# Minibinder design against a Pseudoalteromonas DUF2796 domain-containing protein

Target sequence: MKAAKLAVLCFMVGCIFSAQGHQHHHHSHGEGVLFVVHDQDKWQVKFILPAGDIFGFEHQPETAEQKQVIKKTLAQLANSKQLVTFNAECKLIHAKFENPFEHHTHHAHQDLEVEYSFSCDKPVSKVTVTLFAWTEAISVIEAQWITEQAQGIAELTATKPYIEWPHE

Starting binder: QFNYQDLRNPAFLYAKLKQLLKALKKMKFKSKKKRRIQKRIKKLTKQAMKKVKKLEENEDEEDEELEEEIAELMEEIEELTEQLQ

Backbone model:
């Protein structure tokens, strides 16, 4: 077996399996998570964002004004360009929101989850997070991405808010 | 590396497992023991993919038993993959 093939397996295993696999991970304020999956012409993008950073509070809404903040924010995020854009024309197929306050959730998880599915006819070499243009509450997003050929991680900030791949 | 955040995005975890299976299919081992381990990992990976897909289909429902089953499969896959090194 060639060393390159073994190294590829080791790299993929290292990316998939954690020595800390049973630890409960807590979100810190100011930090978000992004998952990107590309399979053929489909792109799936999921954000996990702290509710406090997005809404300004982390508890069940207590006032009409707090309920209105949630409603307006979710309506804004129905426009996927508020969170993510591509360097090619992509059609939004589906958007799904998990409001942390509508269901009894597992305890301390006060996260807004937003998932988009896109169809892109042309090759995409750059995915840009647009969140930083309208909020300073989230300063960093830890992104994980998978394509048919590779996978990786990226730390996104206001000064580098994108994932970029070489052209093939 | 597996962590519990991966269970919050079943589509992403499925994609990870699909890439692992693809890589395993390309590898050839001369050792009979390693070929047996390879077959075991492939089987466990396919089982994990099926369970992750089921988790994705039940998106509005928590299924702690299914999540634990997936976590156990991922741990066994990791242990066996180390034996191929």
């Amino acid at each position: 077996m060639k060393a390159a093939k073994l190294a590829v397996l080791c790299f993929m295993v290292g990316c998939i399996f954690s020595a800390q696999g049973h630890q409960h991970h807590h979100h810190s304020h100011g930090e978000g998570v992004l998952f990107v999956v590309h399979d053929q012409d489909k792109w799936q993008v999921k954000f996990i964002l702290p509710a406090g950073d997005i809404f300004g509070f982390e508890h069940q809404p207590e006032t009409a004004e707090q309920k209105q903040v949630i409603k307006k924010t979710l309506a804004q995020l129905a426009n996927s360009k508020q969170l993510v854009t591509f360097n090619a024309e992509c059609k939004l197929i589906h958007a799904k929101f998990e409001n942390p306050f509508e269901h009894h959730t597992h305890h301390a998880h006060q996260d807004l989850e937003v998932e988009y599915s896109f169809s892109c006819d042309k090759p995409v070499s750059k995915v840009t997070v647009t969140l930083f243009a309208w909020t300073e509450a989230i300063s960093v997003i830890e992104a994980q991405w998978i394509t048919e050929q590779a996978q990786g991680i990226a730390e996104l900030t206001a000064t580098k808010p994108y994932i970029e791949w070489p052209h093939e | 590396q597996f962590n519990y955040q991966d269970l919050r995005n079943p589509a992403f975890l499925y994609a990870k497992l699909k890439q692992l299976l693809k890589a395993l299919k390309k590898m050839k081992f001369k050792s009979k023991k390693k070929r047996r381990i390879q077959k075991r990992i492939k089987k466990l990976t396919k089982q994990a993919m099926k369970k992750v897909k089921k988790l994705e289909e039940n998106e509005d429902e928590e299924d702690e038993e299914l999540e634990e089953e997936i976590a156990e499969l991922m741990e066994e896959i990791e242990e066996l993959t180390e034996q191929l090194q």

All structures and binding effects here were predicted by evaluating computer models of the interface, and none was measured.

## The binder's loops and helices 2 and 4

The first variant, Glu59→Gln + Met74→Ile, changed a loop and helix 4 of the starting binder, which had no reliable placement on the target. Swapping these in left predicted binding about the same. Gln59 only grazed target Lys96 and Ile74 found no lasting partner, so neither seemed to offer an anchor.

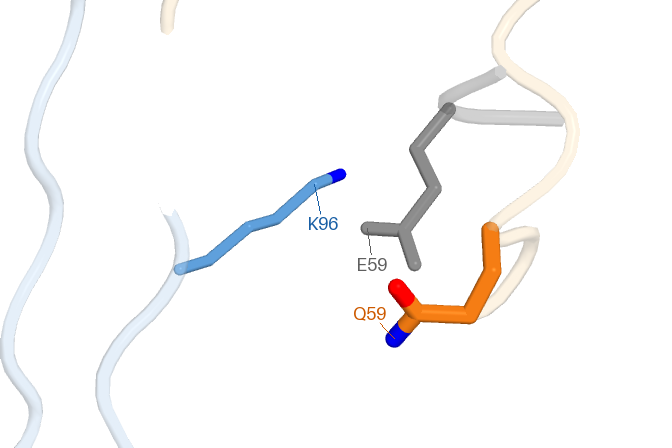
Glu59→Gln near target Lys96, with the old side chain gray, the new one orange and target residues blue. Throughout, dashed lines are the polar contacts of just the one model drawn; a bond that most other predictions lack is treated as absent in the text.

Phe12→His + Leu84→His replaced hydrophobic residues in helices 2 and 4, neither with established contacts. Under these mutations, predicted affinity went down. The binder still had no dependable pose, so contacts could not explain the drop.

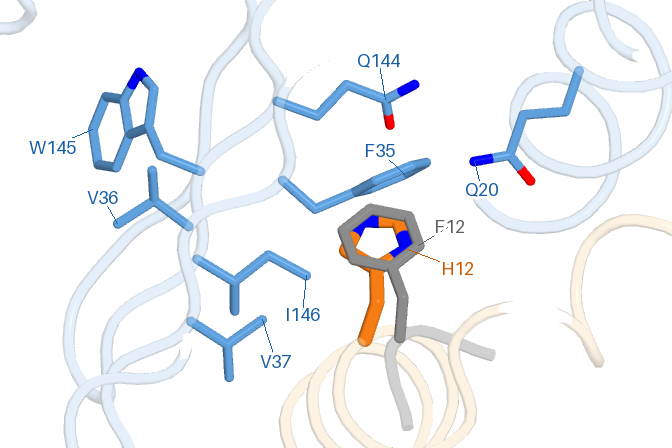
Phe12→His with target Phe35, Val37, Trp145 and Ile146.

Phe2→Asn + Phe12→Thr exchanged aromatic rings, also without known partners, for small polar groups. This variant's predicted affinity was lower than the starting design's, and its placement stayed uncertain. Both weaker variants had lost Phe12, hinting that the ring was useful, though it was never changed alone.

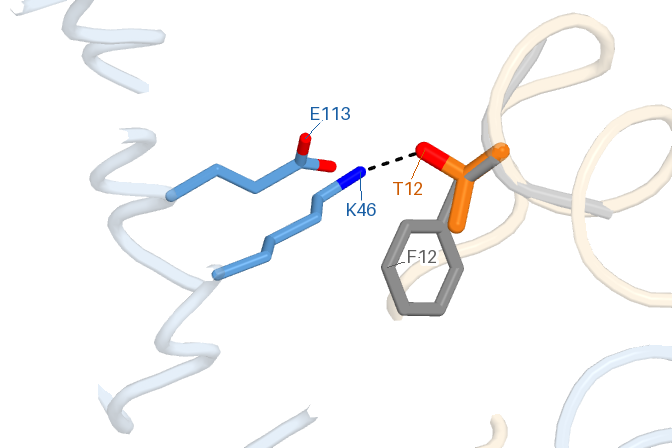
Phe12→Thr with target Lys46 and Glu113, the old binder laid onto the new pose.

Glu62→Lys + Leu84→Trp reversed a loop charge and enlarged a helix 4 residue, again without known contacts. The swap left an about equally good binder in the predictions. No convincing pose emerged, and the starting design was kept.

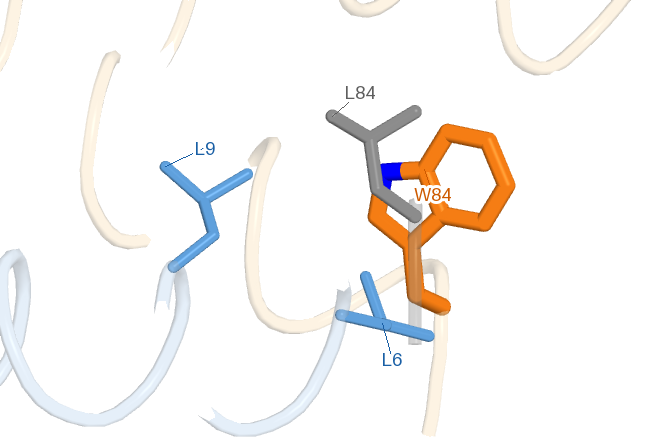
Leu84→Trp with target Leu6 and Leu9.

## The binder's N-terminal region and helix 2

Asn9→Phe altered the loop before helix 2, where asparagine had no defined partner. Under this single mutation, predicted affinity rose sharply, making it the best design so far. Phe9 lay against target strand residues Phe35, Gln44, Val45, Lys46 and Glu115. The broad ring probably anchored the binder by covering Phe35 and the nonpolar stems of the polar side chains nearby.

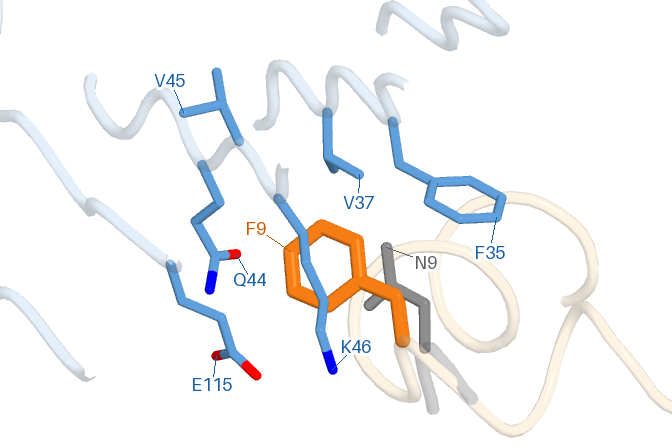
Asn9→Phe with target Phe35, Gln44, Val45, Lys46 and Glu115.

Next came Lys16→Val + Gln19→Lys. Binder Lys16 had touched target Ile16 and Ile146 and hydrogen-bonded to the Ile16 backbone, while Gln19 had met Ile146 and Ala150 and bonded to Gln151 and the Thr147 and Ala150 backbones. Predicted affinity was similar to that of the best design so far. Both new residues reached target Met12 and kept Ile146, and Lys19 still bonded to Thr147 and Gln151. Added packing may have offset the lost hydrogen bonds.

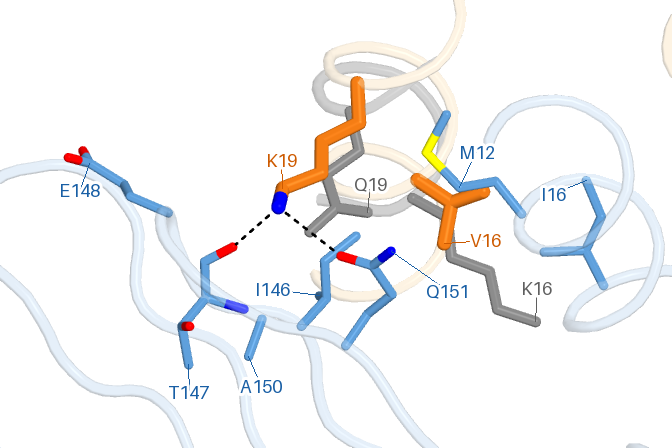
Lys16→Val + Gln19→Lys with target Met12, Ile16, Ile146, Thr147 and Gln151.

Asn3→Ser + Leu24→Ile changed residues with no persistent target contact. Swapping them in left predicted binding essentially unchanged. The pose shifted and binder Gln5 met target Phe35, but the new side chains stayed unengaged, which likely explained the indifference.

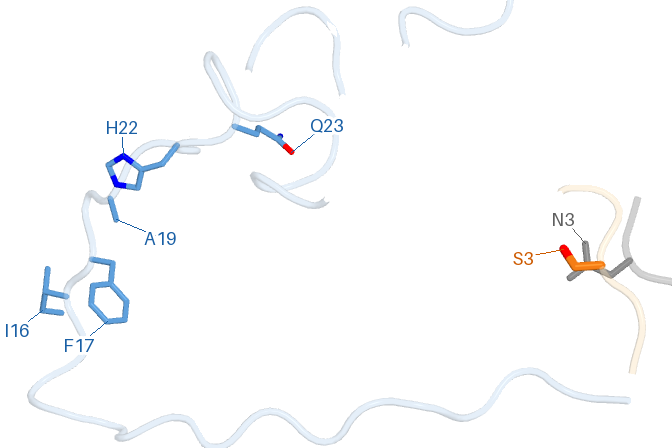
Asn3→Ser with target Ile16, Phe17 and His22.

Arg8→Tyr + Ala15→Tyr replaced an arginine that formed salt bridges with target Asp111 and Glu113, and an alanine resting on target Ile146. Under this pair, predicted affinity fell steeply. Tyr8 retained arginine's contact with target Ile48 and backbone bond to Lys46, but no salt bridges. Tyr15 added target Val37 and a hydrogen bond to Asp39, while binder Lys18 lost its salt bridge to Asp39 and Gln19 its bond to Gln151. Lost charge pairing and crowding at position 15 were both plausible causes.

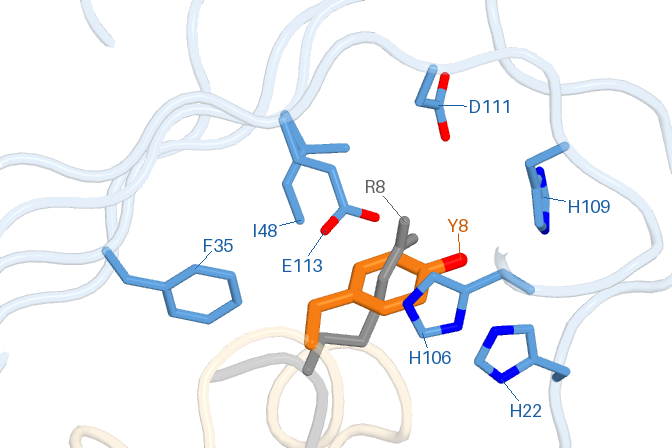
Arg8→Tyr with target Ile48, Asp111 and Glu113.

Lys16→Phe + Lys34→Gly removed the lysine against target Ile16 and Ile146, and another with no steady partner. The variant's predicted affinity was similar to that of the best design so far. Phe16 touched target Ile16 and Phe17, Gly34 stayed free, and binder Gln19 let go of Ala150 and Gln151. Position 16 appeared to tolerate quite different side chains.

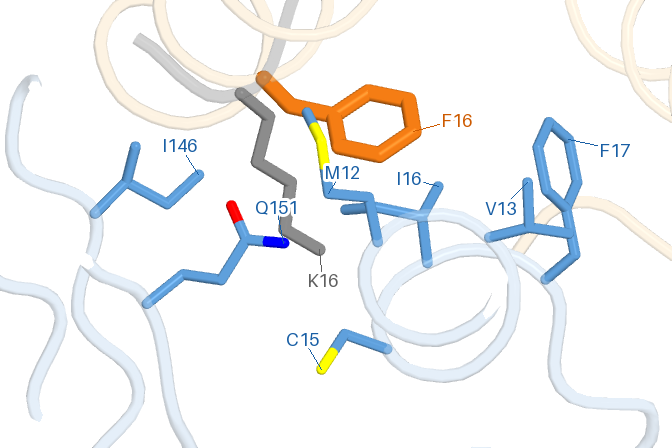
Lys16→Phe with target Ile16, Phe17 and Ile146.

Phe9→Glu + Lys16→Ile replaced the ring beside target Phe35 and the lysine beside target Ile16. The swap left a far weaker predicted binder, with no reliable pose. Since position 16 had accepted valine and phenylalanine, Glu9 was the likelier cause: it gave up the aromatic surface and would put negative charge near target Glu115.

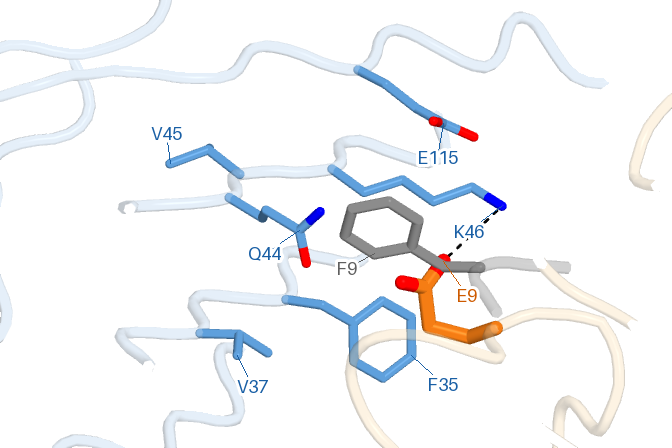
Phe9→Glu with target Phe35, Lys46 and Glu115.

Leu20→Met changed a helix 2 residue that leaned on target Phe17. Predicted affinity held steady. Met20 touched target Met12 instead, apparently trading one hydrophobic contact for a comparable one.

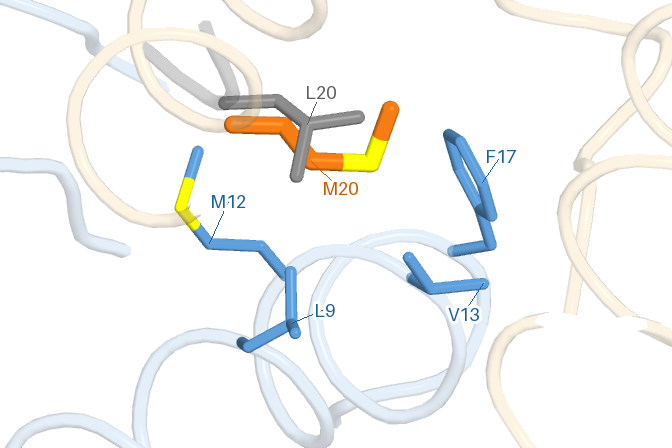
Leu20→Met with target Met12 and Phe17.

## Helices 1 and 2 and the interface edge

In Gln5→Leu + Gln19→Arg, the first glutamine had only brushed target His24 and Phe35, while the second had engaged Ile146, Thr147, Ala150 and Gln151. Predicted affinity was higher, and this became the best design so far. In a shifted pose, Leu5 nestled against target Val33, Phe35 and Ile48. Arg19 kept Ile146, Ala150 and Gln151 and hydrogen-bonded to the Glu148 and Gln149 backbones. Leucine suited the nonpolar patch and arginine could reach the loop's carbonyls, so either might have helped.

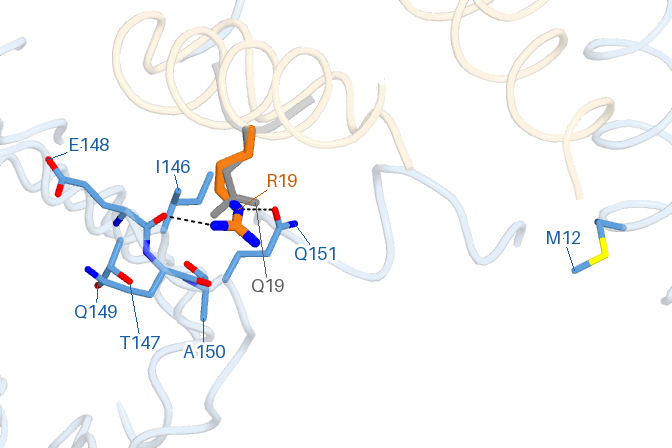
Gln19→Arg with target Ile146, Glu148, Gln149, Ala150 and Gln151.

Asp6→Tyr + Leu20→Met replaced an aspartate that grazed target Phe35 and Gln144, and a leucine now lacking a steady partner. Swapping them in left a much weaker predicted binder. It adopted a different pose, with Tyr6 on target Val37 and Ile146 and Met20 on target Phe11. That rearrangement may have disrupted the established interface.

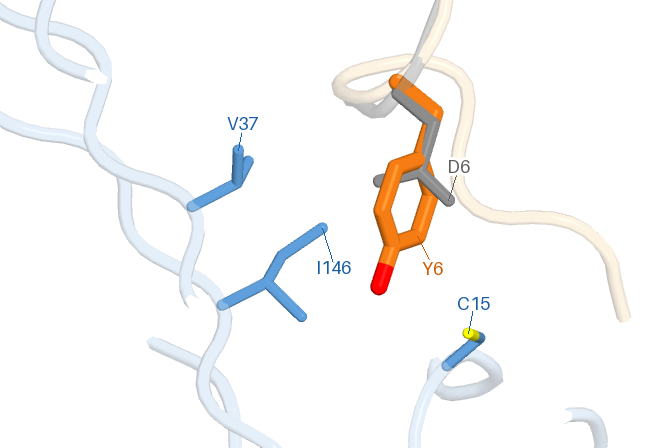
Asp6→Tyr with target Cys15, Val37 and Ile146, the old binder laid onto the new pose.

Asp60→Gln + Glu64→Thr neutralized acids in faint contact with target Lys96 and His106, respectively. Predicted affinity hardly moved. Neither replacement held a contact, and binder Glu59 lost its backbone bond to Lys96, suggesting that this edge contributed little.

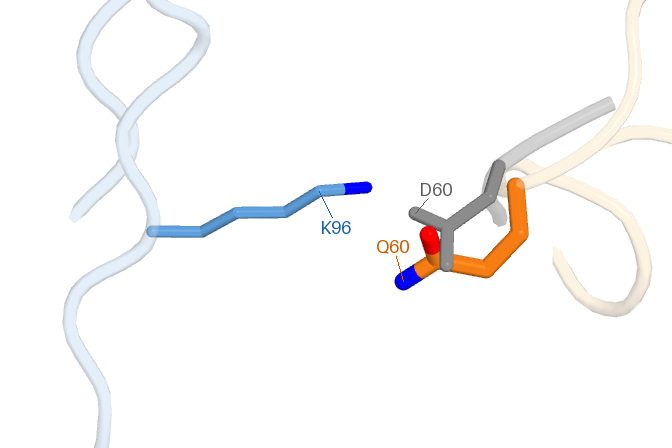
Asp60→Gln near target Lys96, the old binder laid onto the new pose.

Leu20→Met was then tried alone, on the now unengaged leucine. Predicted affinity was similar to that of the best design so far. The pose shifted, and Met20 found no regular partner either. The steep loss with Asp6→Tyr + Leu20→Met therefore seemed to stem from the tyrosine or the combination.

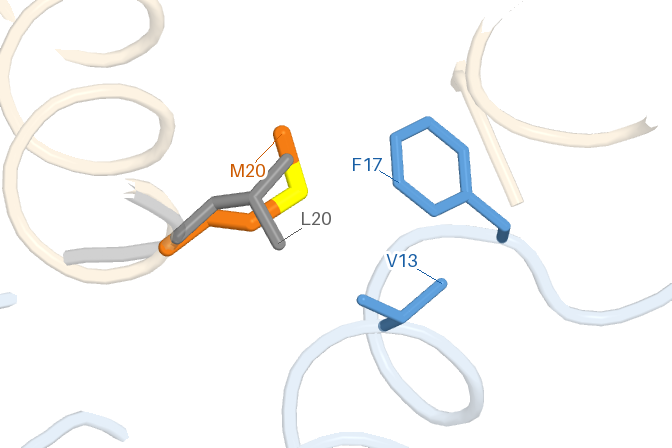
Leu20→Met with target Val13 and Phe17, the old binder laid onto the new pose.

Arg19→Gln + Ala71→Glu removed the arginine bonded to target Glu148, Gln149 and Gln151 and charged a helix 4 position without contacts. The swap left a weaker predicted binder. In a shifted pose, Gln19 touched target Met12 and Ile146 and bonded to the Thr147 and Ala150 backbones, while Glu71 engaged nothing. This suggested that arginine fitted the loop better, although an indirect effect of Glu71 remained possible.

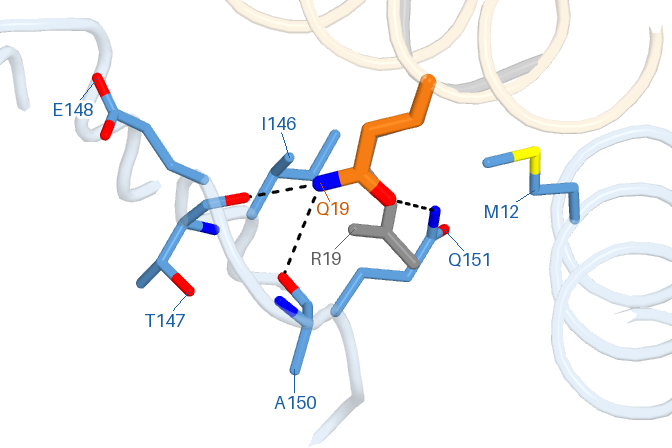
Arg19→Gln with target Met12, Ile146, Thr147, Glu148 and Ala150.

Asp6→Tyr + Ala11→Ile enlarged residues that made only glancing contact, Asp6 with target Phe35 and Gln144 and Ala11 with target Val37 and Gln44. Predicted affinity went up, giving a new best design so far. Ile11 settled against Val37 and Gln44. Tyr6 lay among target Cys15, Ile16, Phe35 and Gln144, hydrogen-bonding to Gln144 and the Cys15 backbone. The pose shifted, bringing binder Met27, Glu78 and Thr81 against target Leu9, Phe17 and Val13, respectively. Given tyrosine's earlier result, Ile11 may have steadied a pose that could accommodate it, but neither mutation was tested alone.

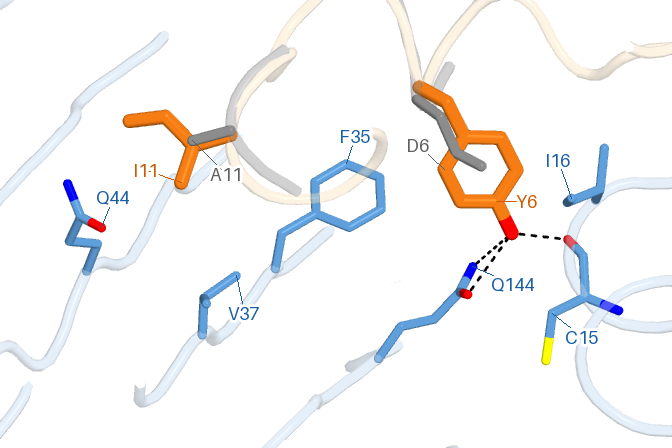
Asp6→Tyr + Ala11→Ile with target Cys15, Ile16, Phe35, Val37, Gln44 and Gln144.

Tyr6→Phe + Lys16→Val removed the hydroxyl from the tyrosine bonded to target Cys15 and Gln144, and shortened the lysine touching target Met12, Ile16 and Ile146. Predicted affinity was similar to that of the best design so far. Phe6 kept target Ile16, Phe35 and Gln144 without the hydrogen bonds, and Val16 kept Ile16 and Ile146. The ring's packing probably mattered more than its hydroxyl.

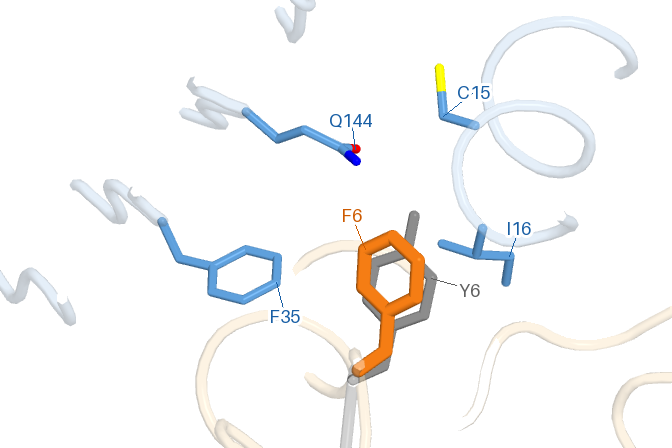
Tyr6→Phe with target Cys15, Ile16, Phe35 and Gln144.

## The whole interface

The best design overall carried Gln5→Leu + Asp6→Tyr + Asn9→Phe + Ala11→Ile + Gln19→Arg. It had a confidently modelled interface and was predicted to bind far better than the starting design.

Final binder: QFNYLYLRFPIFLYAKLKRLLKALKKMKFKSKKKRRIQKRIKKLTKQAMKKVKKLEENEDEEDEELEEEIAELMEEIEELTEQLQ

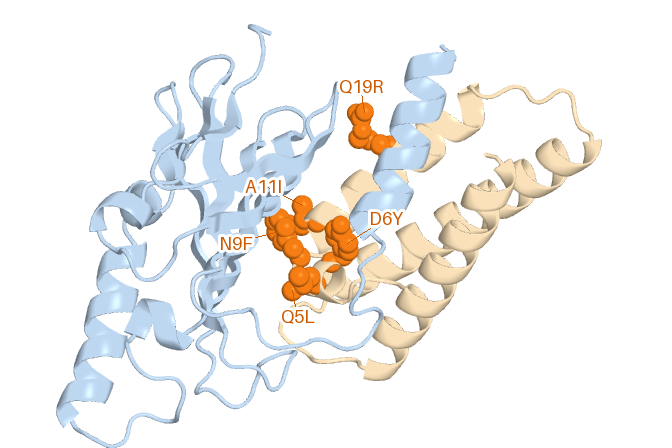
The final complex, with the target pale blue, the binder pale orange and side chains that differ from the start as orange spheres.

The predictions favored hydrophobic cover over the target's strands around Phe35 and Val37. The clearest requirement was phenylalanine at binder position 9. Around it sat Leu5, Ile11 and the original Phe12, which spanned target Phe35 to Val37 and Gln144 to Ile146. Tyrosine or phenylalanine fitted at position 6 in the design carrying Ile11.

On the flanks, the models favored long, positive side chains: binder Arg8 for target Asp111 and Glu113, and Arg19 for the target's loop backbone around Glu148. Binder position 16 accepted several side chains and position 20 either leucine or methionine, while changes facing target Lys96 and His106 made little difference.

The predictions argued against a small polar or acidic residue at position 9. More tentatively, since the evidence came from paired mutations, they disfavored losing Phe12 or either arginine, adding bulk at Ala15, and introducing Tyr6 while position 11 remained alanine.